# Shaping a minibinder against a sorbose-family IIB protein

We begin with a minibinder of 63 residues and three helices, resting against its target, the PTS system sorbose subfamily IIB component from Enterocloster. Every structure and binding change here is a computational prediction, not an observation.

Here is the target: MIVLIRVDERLIHGEIVYSWKNAVRYDSLVVVSDEVAGNEMRKTALRIGCPQDVKVAIRSVADAIKMLNDPRLSKYRTMVLCEETVTALKVYEGIAERPEFNVGYMKPREGRQELTKGVHVTREEAEAIRRVKDMGVKINLQRVPTAPAASYEKAVEKLKF

And here is the starting binder: GEDEDERRMELAKLAYEIIKMVEEAKENGEELTEKQKKMLKRFEKIVEEFLKNDKNDLDKEFR

The binder's first helix runs from target Y18 and Q52 along the target helix spanning M41 to G49. Its second helix leans on that same target helix through F43, V47 and F50. The binder's N56 and L58 then pair, backbone to backbone, with target V56 on a strand, and the short third helix sets F62 among target M67, D70, R72 and L73.

Each mutant is made from the running best, which for now is this design. Replacements always refer to the binder.

## A15→I and L51→E

Relative to the running best, A15→I with L51→E makes the predicted interaction weaker. I15 meets target A45 as the alanine does, and E51 turns a glancing contact with target T44 into a hydrogen bond. Farther off, binder D5 leaves target Y18, and binder R8 shifts from target Q52 to I48. These contacts offer no clear explanation, and we keep the starting design.

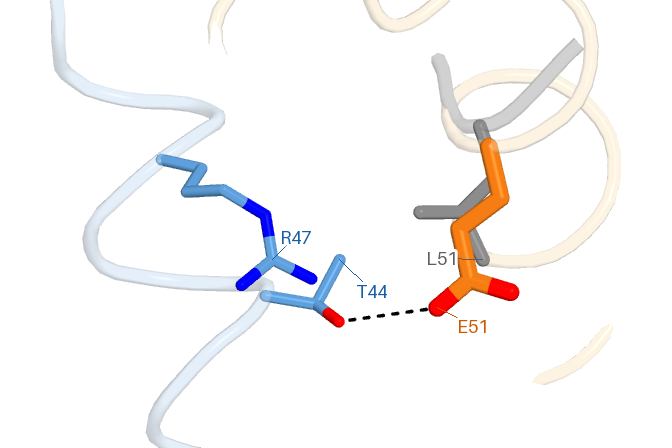
L51→E beside target T44 and R47, with the old side chain gray, the new one orange and target residues blue. These views use one predicted model apiece and draw its polar contacts as dashes; a bond that most other predictions lack is treated as absent in the text.

## I46→L, E61→D and F62→L

The predicted effect of I46→L, E61→D and F62→L on binding is unfavorable. Position 46 gives up only a faint contact, and D61 retains the bonds to target K55 and Y76. L62 stays on target M67 and R72, adding a backbone hydrogen bond, but loses D70 and L73. Leucine may fill this site less fully than an aromatic ring, though we cannot separate the three replacements.

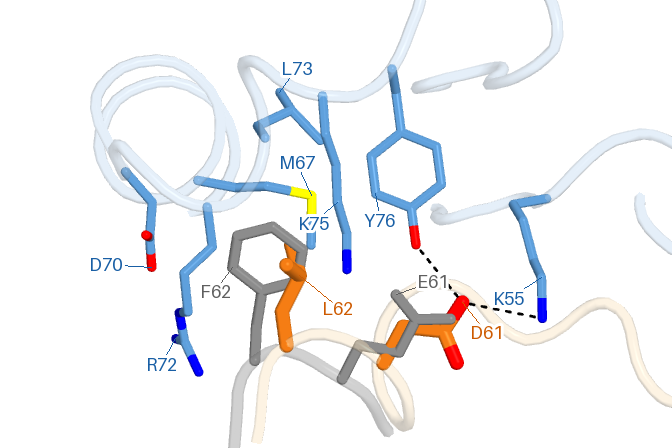
F62→L and E61→D among target K55, M67, D70, R72, L73 and Y76.

## L11→A, E23→L and K55→L

The mutant with L11→A, E23→L and K55→L should, by prediction, bind less tightly than the running best. Position 11 remains marginal, and position 55 keeps its backbone hydrogen bond to the target. Leucine at 23, however, cannot form glutamate's salt bridge with target R42, and binder I19 loses that arginine too. This is a plausible cause, although it is not isolated.

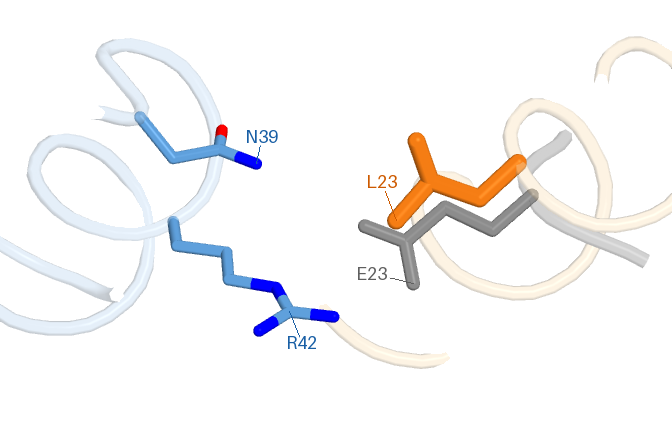
E23→L near target N39 and R42.

## M9→L, A12→S and D59→N

Together, M9→L, A12→S and D59→N make the modelled interaction stronger. Where methionine touches target G14 and Y18, L9 nestles against H13, V17 and Y18. S12 stays against target I48 while its hydroxyl bonds to the backbone of target A45. N59 exchanges a salt bridge with target R59 for a hydrogen bond. A better hydrophobic fit and a satisfied hydroxyl may both help, but the credit belongs to the group. All three enter the running best.

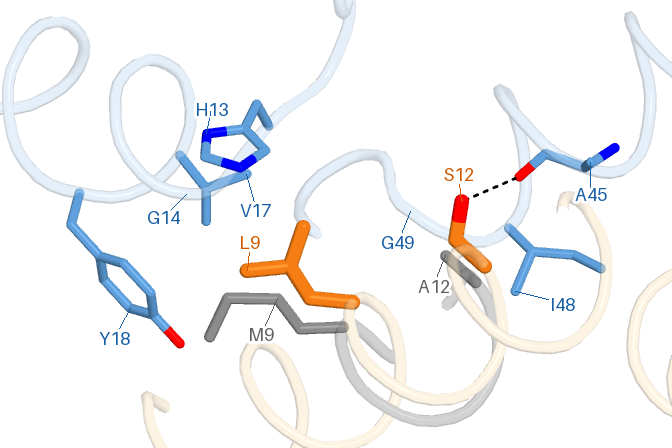
M9→L and A12→S with target H13, V17, Y18, A45 and I48.

## K20→D

For K20→D, the computed effect on binding is favorable. The lysine has no lasting partner on the target, whereas aspartate forms a salt bridge with target R42. Binder Y16 also settles against target R42, A45 and L46. Notice that we have turned a positive charge near an arginine into a negative one, which probably explains the gain. We carry D20 forward.

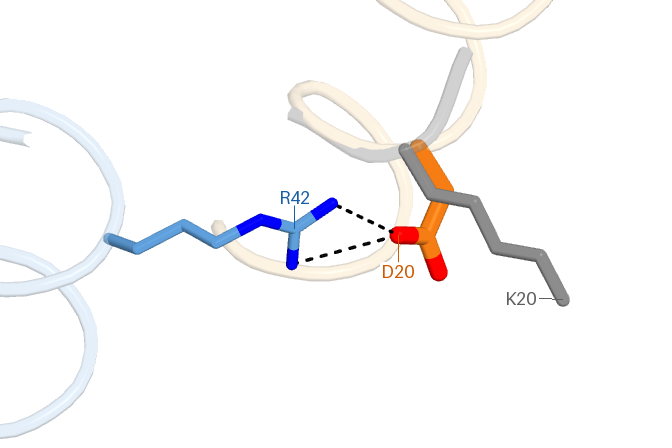
K20→D beside target R42.

## N56→T and L58→N

We expect the N56→T and L58→N mutant to bind far less tightly than the running best. Both original residues pair with the backbone of target V56, and L58 also lies among target A57, M67 and Y76. Afterward, T56 has no stable contact and N58 merely grazes the strand. Binder D54 loses its salt bridge as well. The original side chains probably hold the backbone in place for pairing, so we retain them.

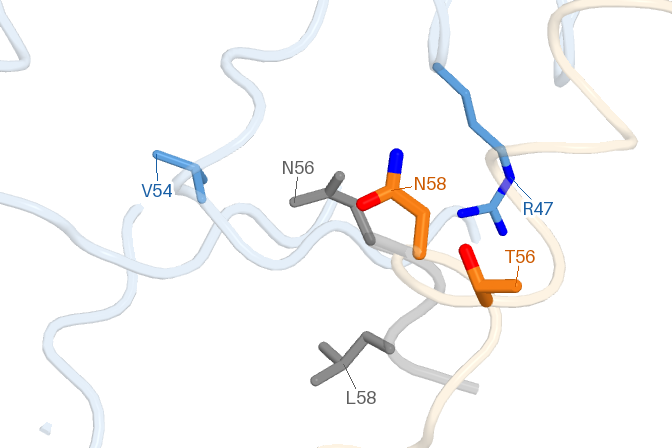
L58→N and N56→T near target R47 and V54, with the old binder superimposed on the new pose.

## Y16→M and E23→Q

Y16→M with E23→Q leaves the predicted interaction neither clearly stronger nor weaker. M16 preserves tyrosine's contact with target A45 and L46 but not R42. Q23 hydrogen-bonds to target R42, giving up the salt bridge and a bond to target N39. Perhaps binder D20 now supplies enough charge here. The running best is unchanged.

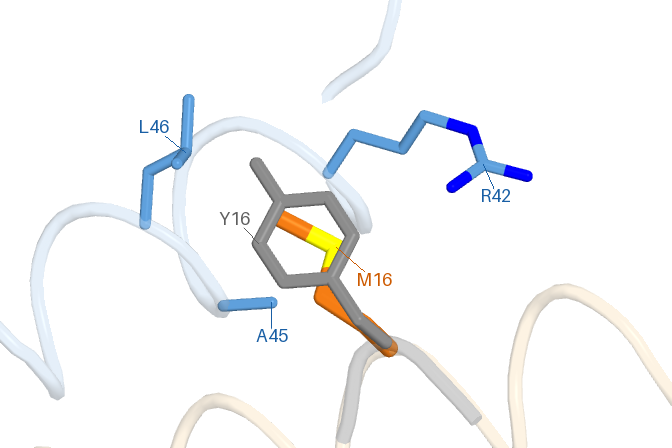
Y16→M against target R42, A45 and L46.

## I19→V

The predicted effect of I19→V on binding is essentially null. Valine is one carbon smaller, yet it reaches target M41 and R42 just as isoleucine does. Either branched side chain seems adequate, and I19 stays.

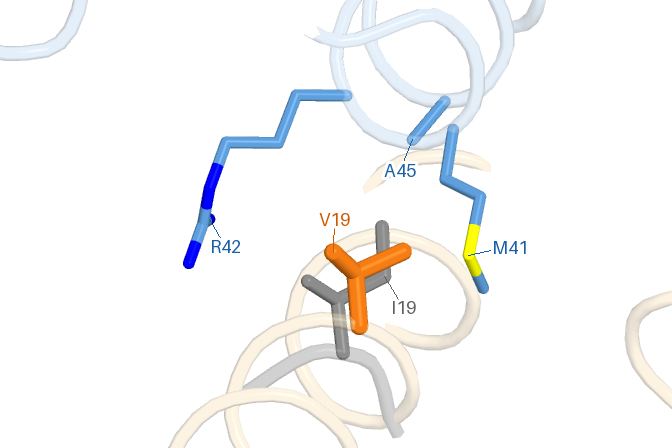
I19→V with target M41, R42 and A45.

## D54→N

The D54→N mutant is expected to bind less tightly than the running best. Aspartate forms a salt bridge with target R47, while asparagine hardly reaches it. Because the two side chains have nearly the same shape and no other contact changes, we can reasonably infer that the charge matters.

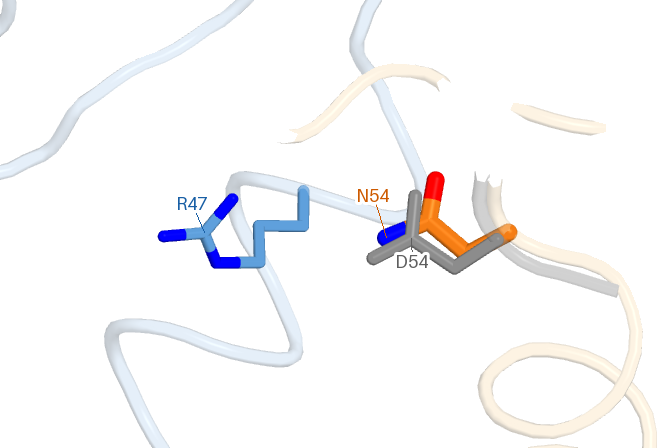
D54→N beside target R47.

## F43→H and D57→Y

Relative to the running best, F43→H with D57→Y makes the computed interaction much weaker. Histidine loses phenylalanine's hydrophobic contact with target M41. Y57 keeps target R47 and extends along V56, A57 and I58, bonding to the I58 backbone, but its binder neighbors K55 and N56 lose hydrogen bonds to the target. The lost ring contact, a disturbed loop or both could be responsible. A residue can gain contacts while the design as a whole suffers.

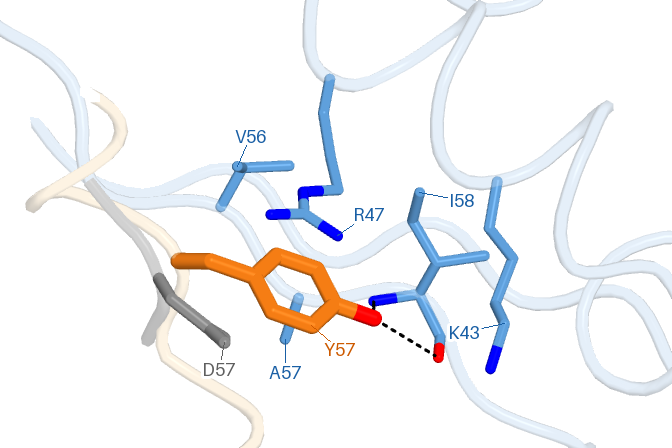
D57→Y alongside target R47, V56, A57 and I58.

## L9→E

The modelled effect of L9→E on binding is strongly unfavorable. Leucine sits among target H13, V17, Y18 and G49; glutamate abandons them and only brushes G14. Binder D5 and E6 lose contacts with it. This largely nonpolar patch probably cannot repay the cost of stripping water from a carboxylate.

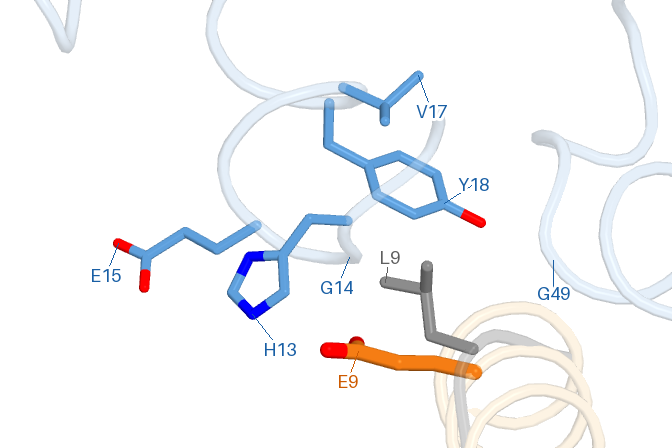
L9→E among target H13, G14, V17, Y18 and G49.

## D5→T

The D5→T mutant is predicted to hold the target less tightly. In the running best, D5 touches target V17 and P51 and bonds to the backbone of Q52. Threonine touches only target Y18, and binder L9 slips off target H13 and V17. The replacement thus seems to unsettle the neighboring patch as well as its own.

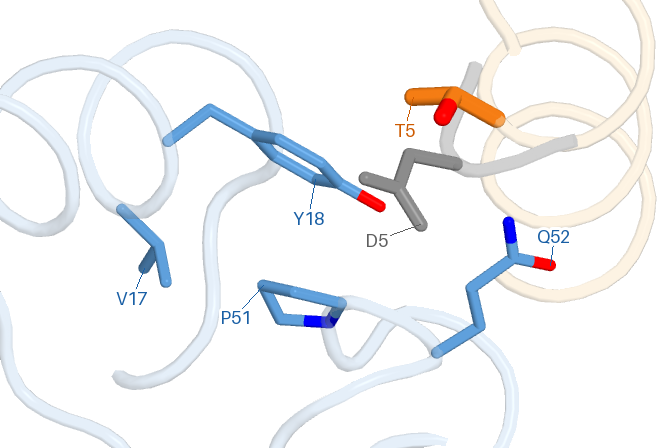
D5→T near target V17, Y18, P51 and Q52.

## L40→I, D54→A and E61→Q

Combining L40→I, D54→A and E61→Q makes the predicted interaction far weaker. Position 40 has little contact to lose. A54, though, drops the salt bridge to target R47, and Q61 drops those to target K55 and K75, along with the hydrogen bond to Y76. Even binder D20 parts from target R42. Removing acids that face a basic surface is the likely problem, consistent with D54→N.

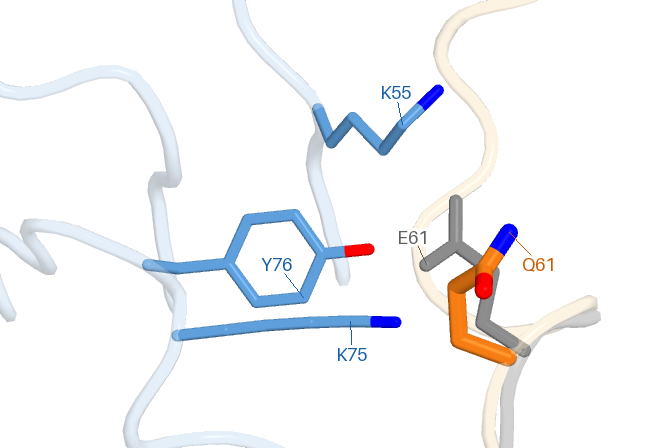
E61→Q with target K55, K75 and Y76.

## E4→H and D20→T

For E4→H with D20→T, the computed effect on binding is unfavorable. H4 loses glutamate's contact with target Q52, and T20 offers target R42 a neutral hydrogen bond in place of a salt bridge. Given what we saw with K20→D, the missing charge is our main suspect, though H4 may contribute.

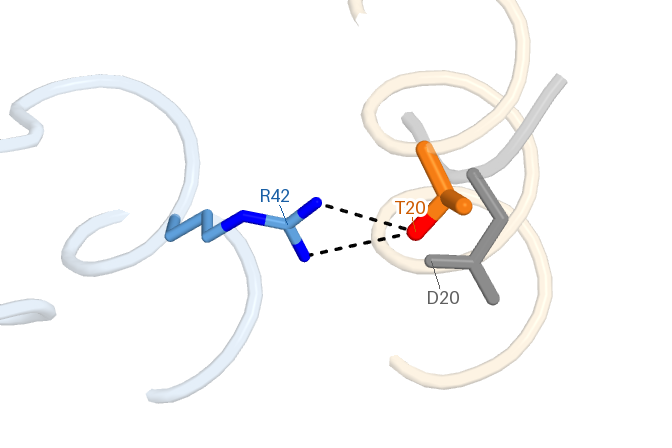
D20→T beside target R42.

## D5→E

We expect the D5→E mutant to bind less tightly than the running best. Like threonine, glutamate ends up on target Y18, without aspartate's contacts to V17, P51 and the Q52 backbone. The charge is unchanged, so the difference presumably lies in how the longer side chain fits.

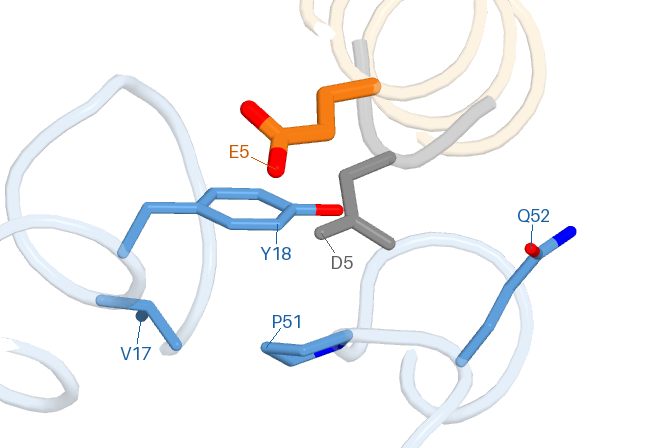
D5→E near target V17, Y18, P51 and Q52.

## E2→R, E4→N and F62→L

E2→R, E4→N and F62→L together weaken the modelled interaction. Positions 2 and 4 keep their target partners, Y18 and Q52, and now hydrogen-bond to them. L62 again loses target D70 and L73. Both mutants containing F62→L show this loss and fare worse, which suggests that the ring matters, although neither tests it alone.

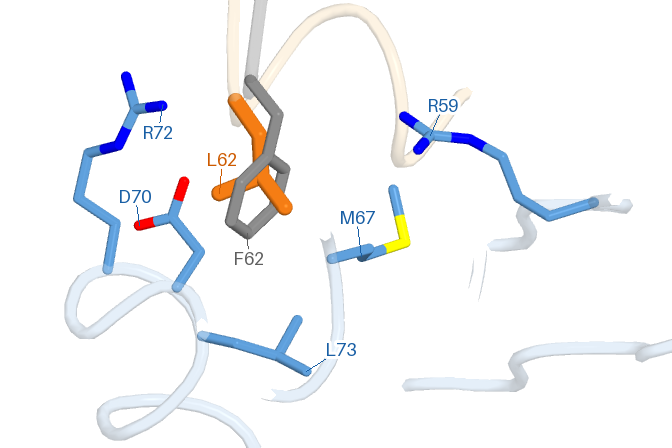
F62→L among target M67, D70, R72 and L73.

## D5→Q and Y16→L

The predicted effect of D5→Q with Y16→L on binding is favorable. Q5 retains target V17 and P51, adds Y18, and moves its hydrogen bond from the backbone of Q52 to that of G49. Unlike glutamate, glutamine can donate a hydrogen bond to a backbone carbonyl, which may explain why two side chains of equal length behave differently. L16 keeps target A45 and L46 and releases R42. We cannot divide the credit, and both replacements join the running best.

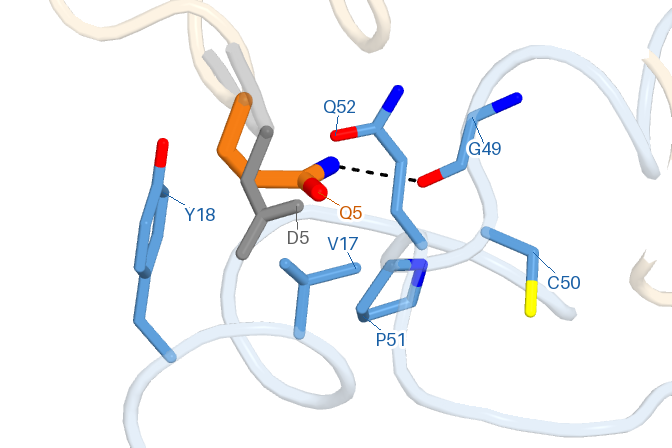
D5→Q with target V17, Y18, G49, P51 and Q52.

## What this target wants from a binder

That mutant is our best overall, with predicted binding far better than at the start. It carries D5→Q, M9→L, A12→S, Y16→L, K20→D and D59→N.

Here is its sequence: GEDEQERRLELSKLALEIIDMVEEAKENGEELTEKQKKMLKRFEKIVEEFLKNDKNDLNKEFR

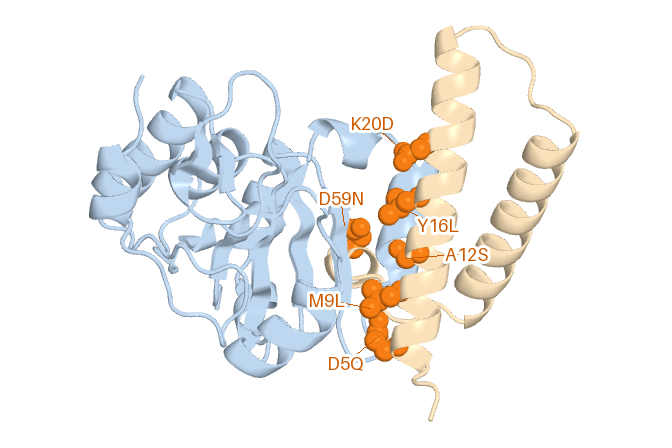
The final complex, with the target pale blue, the binder pale orange and side chains that differ from the start as orange spheres.

Along the binder's first helix, the predictions favor leucine at 9 against target V17 and Y18, and a side chain at 5 that reaches target V17 and P51 while bonding to nearby backbone. Q5, S12 and L16 suit this helix, although each arrives with other replacements. Positions 16 and 19 appear to accept more than one hydrophobic side chain.

Opposite the target's basic residues, the predictions favor acids: D20 and E23 for target R42, D54 for target R47, and E61 for target K55. The evidence is cleanest at 20 and 54, where single replacements isolate the effect. They also favor keeping binder N56 and L58 paired with the target strand and, more tentatively, phenylalanines at 43 and 62.

What the predictions tell us to avoid is glutamate at 9, threonine or glutamate at 5, losing the negative charge at 20 or 54, and disturbing the loop that holds the binder's backbone against target V56.